Student: The target is a restriction endonuclease, or possibly one domain of it: MTTPAPDGKPWYWEGHVQATLVRWLAARHYSVVSAADTASREAGIDVMAVAPDGQELWVSAKGFPEKSRCPQARHWFAGALFDLVFYRSQRADVRLALALPAGFPTYHGLLARVGWLKASLPFTVFWVADDGSVSEE

The starting design is a 65-residue minibinder: MSEDELDDILYDKDEVEYIIEILGKFFPDPKEIFYEKYKKNHKDYISENDFLEIMLEALIEFGKQ

Where do they meet?

Tutor: On a largely helical face of the target. The binder's second helix lays I19, L23 and F26 along target F82, V85, R88 and L121. From its fourth helix, L52, M55 and L56 cover the region around target A78, while L59 and F62 lean against target W116, as does F27 from a binder loop. At the edge, binder E53 forms a salt bridge with target R74. Nothing here is measured in a lab: structures and outcomes alike are computer predictions.

Student: Each candidate is compared with the parent sequence, the best design so far. What does I22Y+E53S+L59F do?

Tutor: Predicted binding stays about the same, so the parent sequence stands. Y22 reaches target S89, and F59 adds target L117 to its contact with W116. However, S53 gives up the salt bridge, and binder L52 slips off target A78 and G79. Gains and losses may cancel.

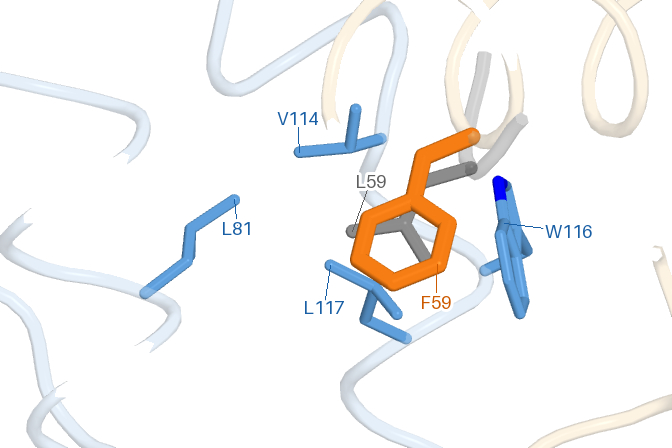
L59F near target L81, V114, W116 and L117, with the old side chain gray, the new one orange and target residues blue. Each close-up shows one of several predicted models, with close polar atoms joined by dashes; the discussion ignores those that don't recur across predictions.

Student: And L52Y+I60Y?

Tutor: That candidate is predicted to bind more weakly. L52 lies against target A78, G79 and F82, and I60 against target R113. The tyrosines cannot be placed reliably. Alanine and glycine let a helix approach closely, so a ring at 52 may be too bulky, though either edit could be responsible.

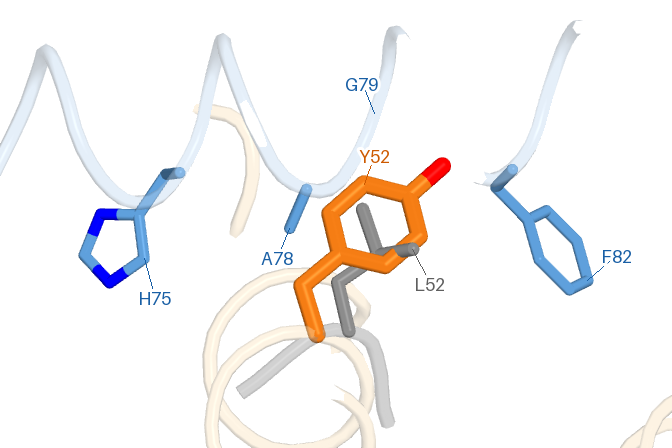
L52Y beside target H75, A78, G79 and F82.

Student: What about L23F+L56E?

Tutor: The pair is expected to reduce affinity sharply, and no dependable binding geometry emerges. In the parent sequence, L23 touches target V85, and L56 nestles among target R74, F77 and A78. Burying a charge in that mostly nonpolar spot is probably costly, even near an arginine, and F23 could add crowding.

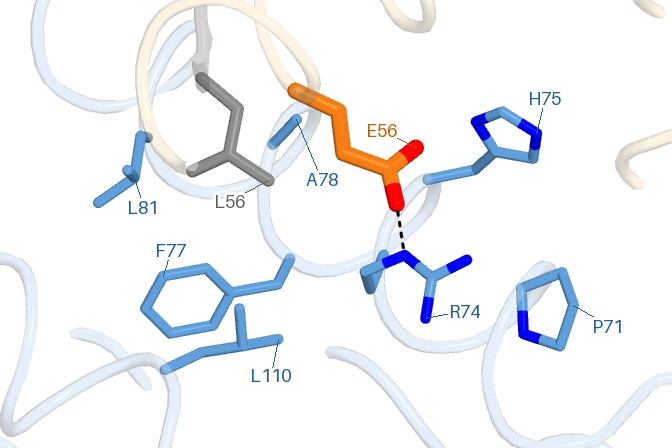
L56E among target R74, F77, A78 and L81.

Student: How does F26D+L59V+G63F fare?

Tutor: It is predicted to bind much more weakly, with its placement uncertain. F26 covers target V85, R88 and L121, a surface that a short, charged aspartate would cover poorly. That is one plausible cause, but positions 59 and 63, both near target W116, change too.

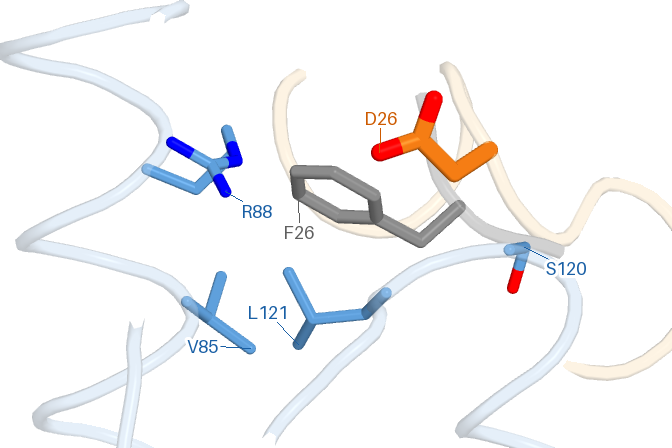
F26D laid onto the parent sequence's pose, with target V85, R88, S120 and L121.

Student: Suppose the edits are I22Q+L56G+E57D.

Tutor: Together they are predicted to diminish binding severely, and the model finds no convincing arrangement. I22 and E57 only graze the target, so I suspect L56G. Glycine removes the side chain that fills the space by target F77 and A78, and it tends to destabilize helices.

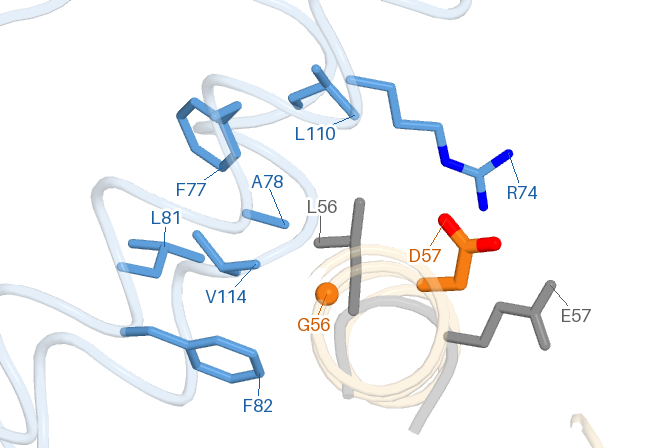
L56G and E57D near target R74, F77 and A78.

Student: What happens with F26L+F51W+M55V?

Tutor: This combination is expected to reduce affinity. F26 and M55 both give way to smaller residues, which might leave gaps over target V85 and over A78 and F82, while position 51 grows at the fringe of F82. With no trustworthy complex to inspect, the cause stays open.

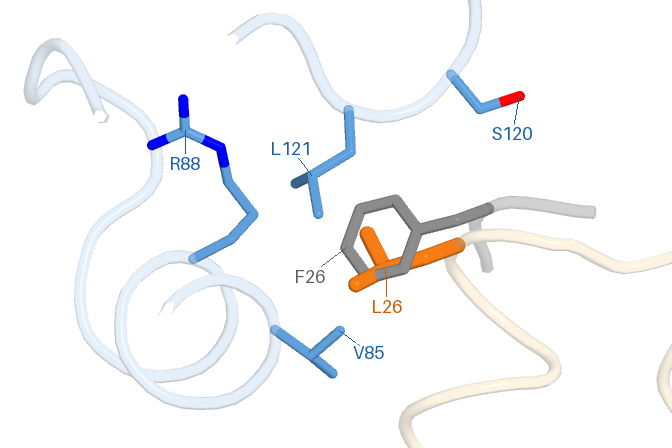
F26L facing target V85, R88, S120 and L121.

Student: And I19L by itself?

Tutor: It is predicted to bind more tightly and becomes the parent sequence. Both residues touch target F82, so the contacts don't explain the gain. Leucine branches farther from the backbone and generally suits helices better, which may help it settle against the ring.

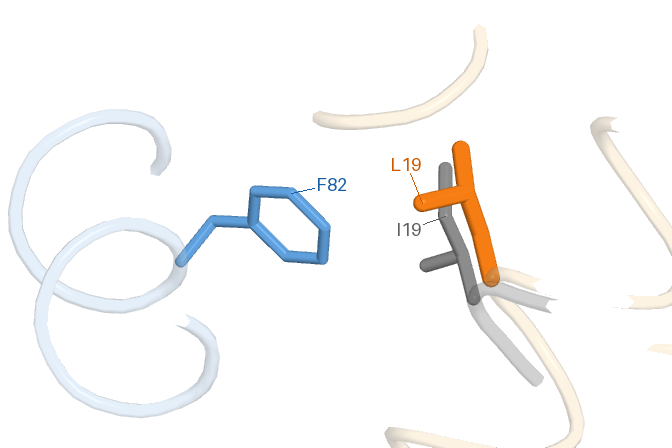
I19L next to target F82.

Student: What does F51W do alone?

Tutor: Expected affinity is essentially unchanged, so it isn't kept. Binder F51 now rests against target F82, and tryptophan does the same, while binder F27 loses touch with target V85. The larger ring seems tolerated without adding anything.

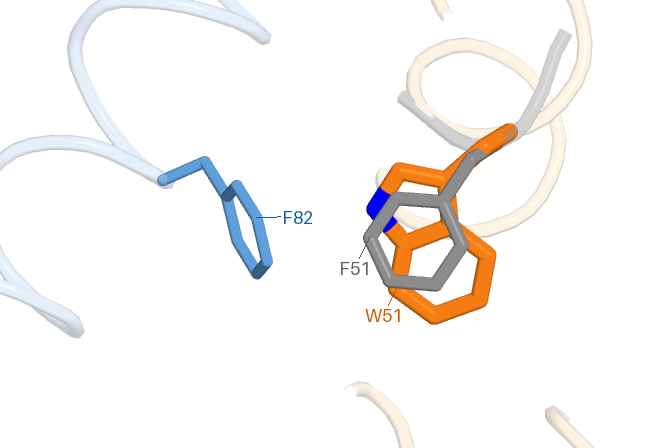
F51W next to target F82.

Student: How about L19V+F27S?

Tutor: The candidate is predicted to bind more weakly. V19 still meets target F82. In the parent sequence, though, F27 spans target V85, W116, L117, S120 and L121, and serine retains only W116. Neighboring contacts rearrange as well. Uncovering that hydrophobic patch is the likeliest cost, although valine may contribute.

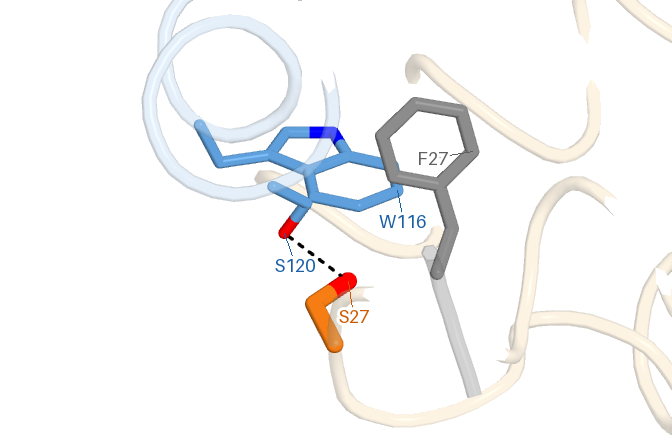
F27S with target W116 and S120, the old binder laid onto the new pose.

Student: And F51W+L59V+F62I?

Tutor: Binding is predicted to hold level, and the parent sequence stays. V59 and I62 both remain against target W116, and V59 adds target V114. Position 59 keeps its backbone hydrogen bond to W116, which needs no particular side chain. Binder F27 loses some coverage as F26 gains some, perhaps an even trade.

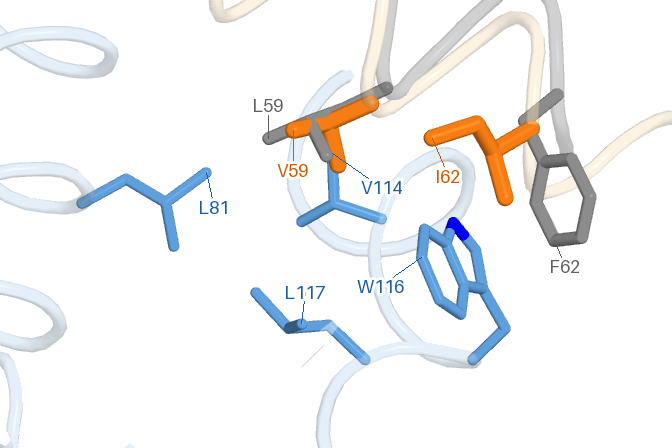
L59V and F62I near target V114, W116 and L117.

Student: What comes of F27L+L52V+I60Y?

Tutor: These edits are predicted to diminish binding. L27 keeps only target L117 from the broad patch under phenylalanine, and V52 holds target A78 but loses G79 and F82. Y60 still meets target R113. Reduced coverage is a reasonable explanation, but I60Y appears in both this and an earlier setback, so it remains a suspect.

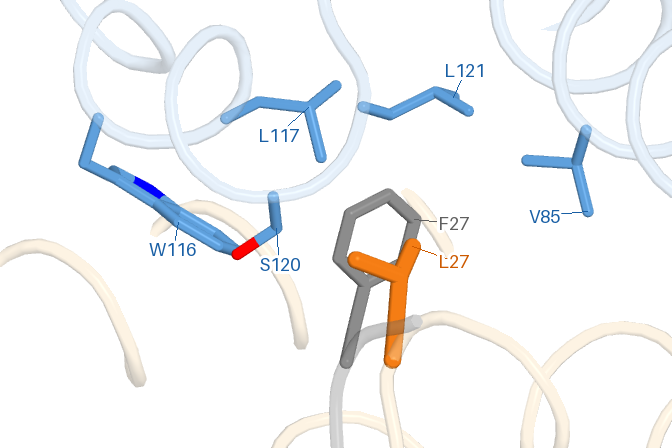
F27L facing target V85, W116, L117, S120 and L121.

Student: What about M1L+I22H+G63M?

Tutor: A steep drop in affinity is predicted, with no reliable docking. The old contacts say little: M1 has no steady partner, I22 brushes target V85, and G63 skims target R113 and W116. Both candidates that enlarge G63 fare very badly, hinting at limited room, but each carries other edits.

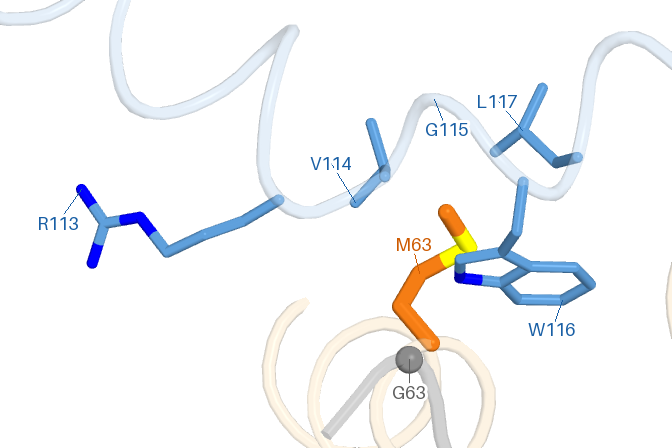
G63M laid onto the parent sequence's pose, near target R113, V114 and W116.

Student: And N49R+L59F?

Tutor: This pair is expected to enhance affinity, and both edits enter the parent sequence. N49 hardly reaches target H75, whereas the longer arginine lies against it. F59 keeps the hold on target W116 and extends to L117. Both plausibly bury more surface, but L59F was also in a neutral candidate, so I can't divide the credit.

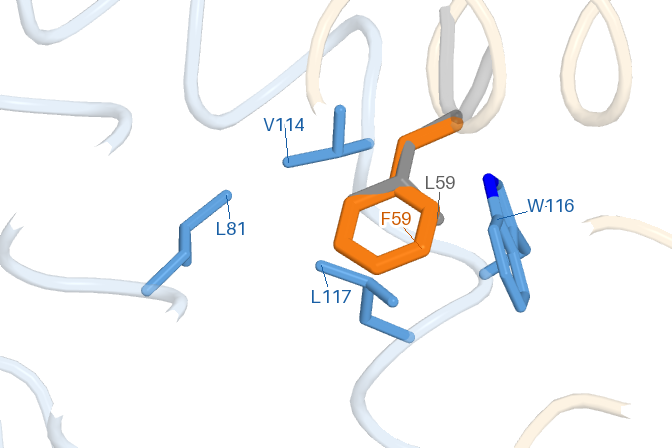
L59F beside target L81, V114, W116 and L117.

Student: How does I22L+F26Y+F62V compare?

Tutor: It is predicted to bind more tightly, and the whole set is carried forward. Position 22 shifts from target F86 to V85. Y26 keeps an aromatic ring over target V85 and R88, and V62 still touches target W116. The contacts offer no clear reason for the gain, though a subtly closer fit around V85 is possible.

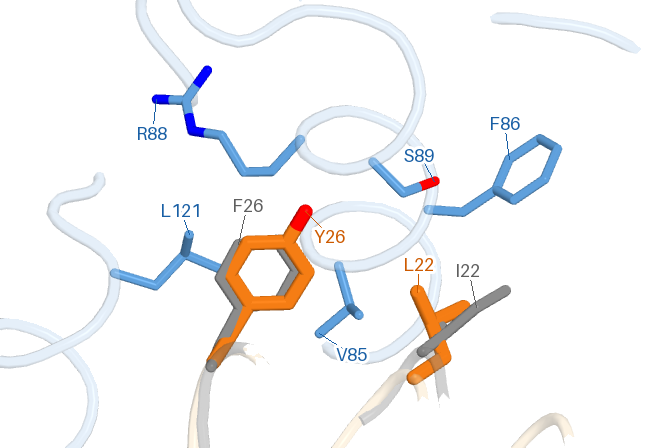
F26Y and I22L near target V85, F86, R88 and S89.

Student: What is the effect of L23V+P30A+E48Y?

Tutor: They are predicted to boost binding, giving a new parent sequence. E48 has no steady partner, but Y48 joins the cluster around target F82. V23 keeps F82 while releasing V85, and A30 touches target W116 as proline did. Elsewhere, binder D7 gains a hydrogen bond to target H75, while L19 leaves F82 and R49 loses a hydrogen bond to target Q72. The added ring is an appealing explanation, but it is never tested alone.

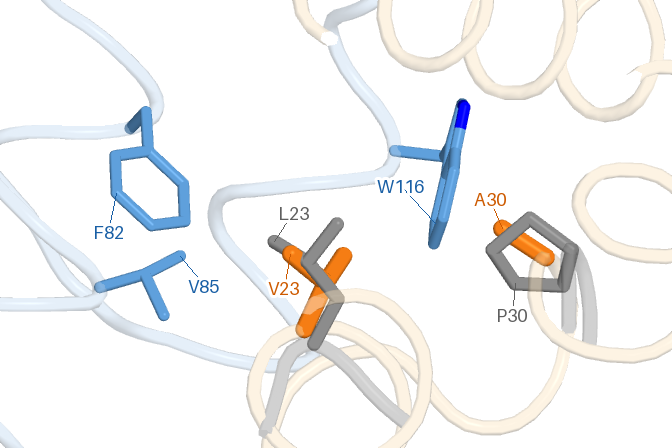
L23V and P30A with target F82, V85 and W116.

Student: And S2N+E3F+D4K, near the binder's N terminus?

Tutor: Predicted affinity hardly moves, so these are left out. N2 trades contact with target R41 for a hydrogen bond to H75. F3 rests against R41, giving up salt bridges to target R41 and K62 but also escaping the like charge of target E14. K4 finds no lasting partner. The changes may offset one another.

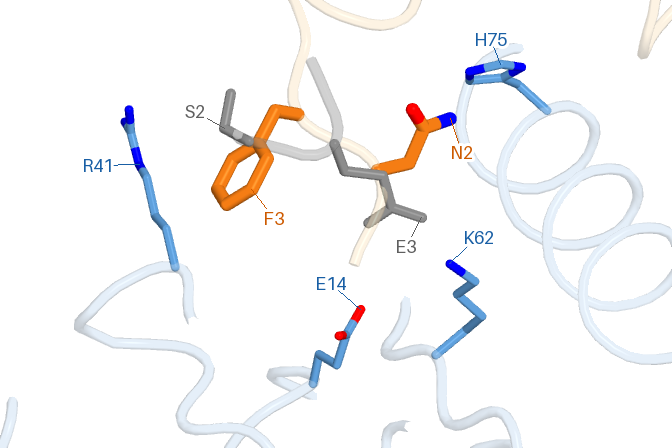
E3F and S2N near target E14, R41, K62 and H75.

Student: What does E53Q do on its own?

Tutor: It is predicted to bind about as well, and the parent sequence is retained. Glutamine loses the salt bridge to target R74 and makes no steady contact in its place. That bridge therefore seems to contribute little, perhaps because water competes well for charges at the edge of an interface.

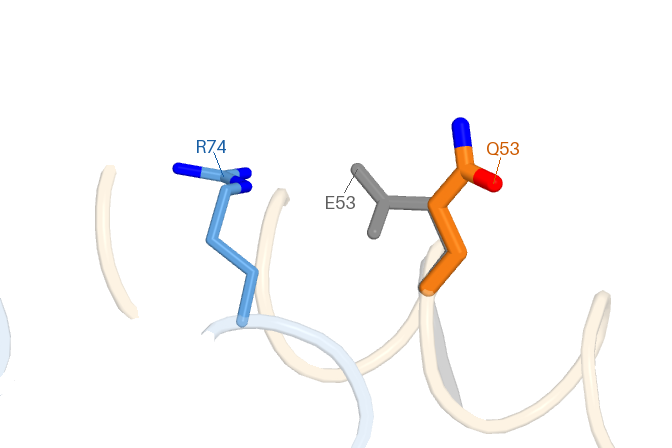
E53Q near target R74.

Student: How about E3F+D4K+K64E?

Tutor: No real change in affinity is expected, and nothing is adopted. F3 and K4 make no stable contacts, so the bridges to target R41 and K62 vanish. E64 forms a new one with target R113, and binder D29 comes against target W116. Moving peripheral charge pairs around appears to achieve little.

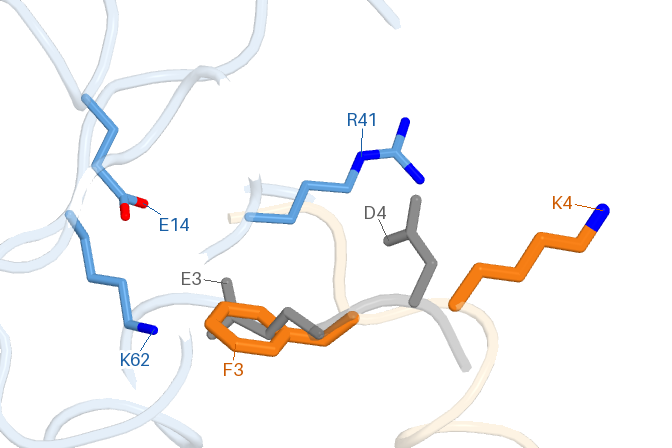
E3F and D4K near target E14, R41 and K62.

Student: And E3F+Y18E+E53D?

Tutor: Again binding is predicted to be similar, leaving the parent sequence in place. F3 only skims the target's R41 loop, D53 loses the bridge to target R74, and position 18 stays out of contact. Binder M1 picks up target A36, T38 and D46, which might compensate, or this end may simply matter little.

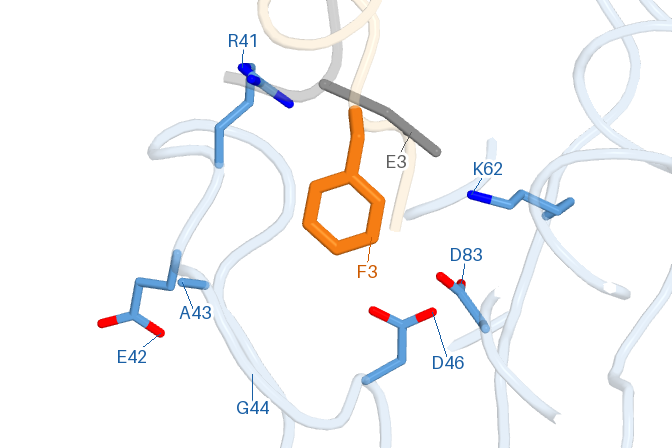
E3F near target R41, E42, A43 and K62.

Student: Which design comes out best overall?

Tutor: The one carrying I19L+I22L+L23V+F26Y+P30A+E48Y+N49R+L59F+F62V. It is predicted to bind much more tightly than the starting design, with a confidently modelled interface.

Its sequence is: MSEDELDDILYDKDEVEYLIELVGKYFPDAKEIFYEKYKKNHKDYISYRDFLEIMLEAFIEVGKQ

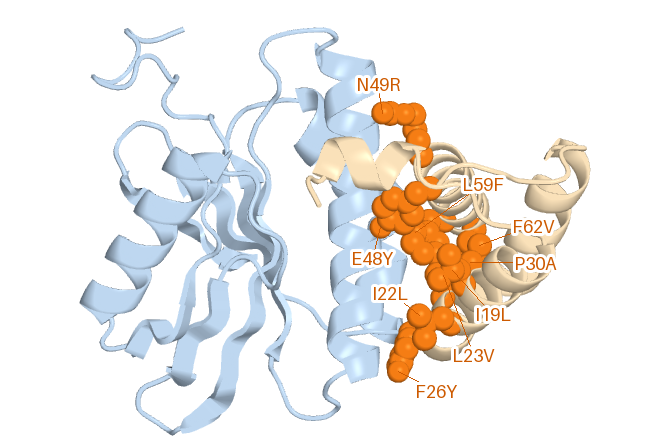
The final complex, with the target pale blue, the binder pale orange and side chains that differ from the start as orange spheres.

Student: So what does this target want from a binder?

Tutor: The predictions favor continuous hydrophobic cover from target A78 and F82 across V85 to W116, L117 and L121. On the binder, that means aromatic rings at 26 and 27 and leucines at 52 and 56. Around target F82, the best design uses V23, Y48, F51 and M55. Near target W116, several nonpolar side chains are tolerated at 59 and 62, with phenylalanine and valine in the best design, and R49 reaches target H75. Leucine over isoleucine at 19 is the only gain traced to a single edit.

The predictions argue against shrinking 26 or 27, putting a charge or glycine at 56, resizing 52, and adding bulk at 60 or 63, though these warnings all come from combined edits. They give little reason to chase salt bridges at the rim, where gaining or losing them leaves expected affinity much the same.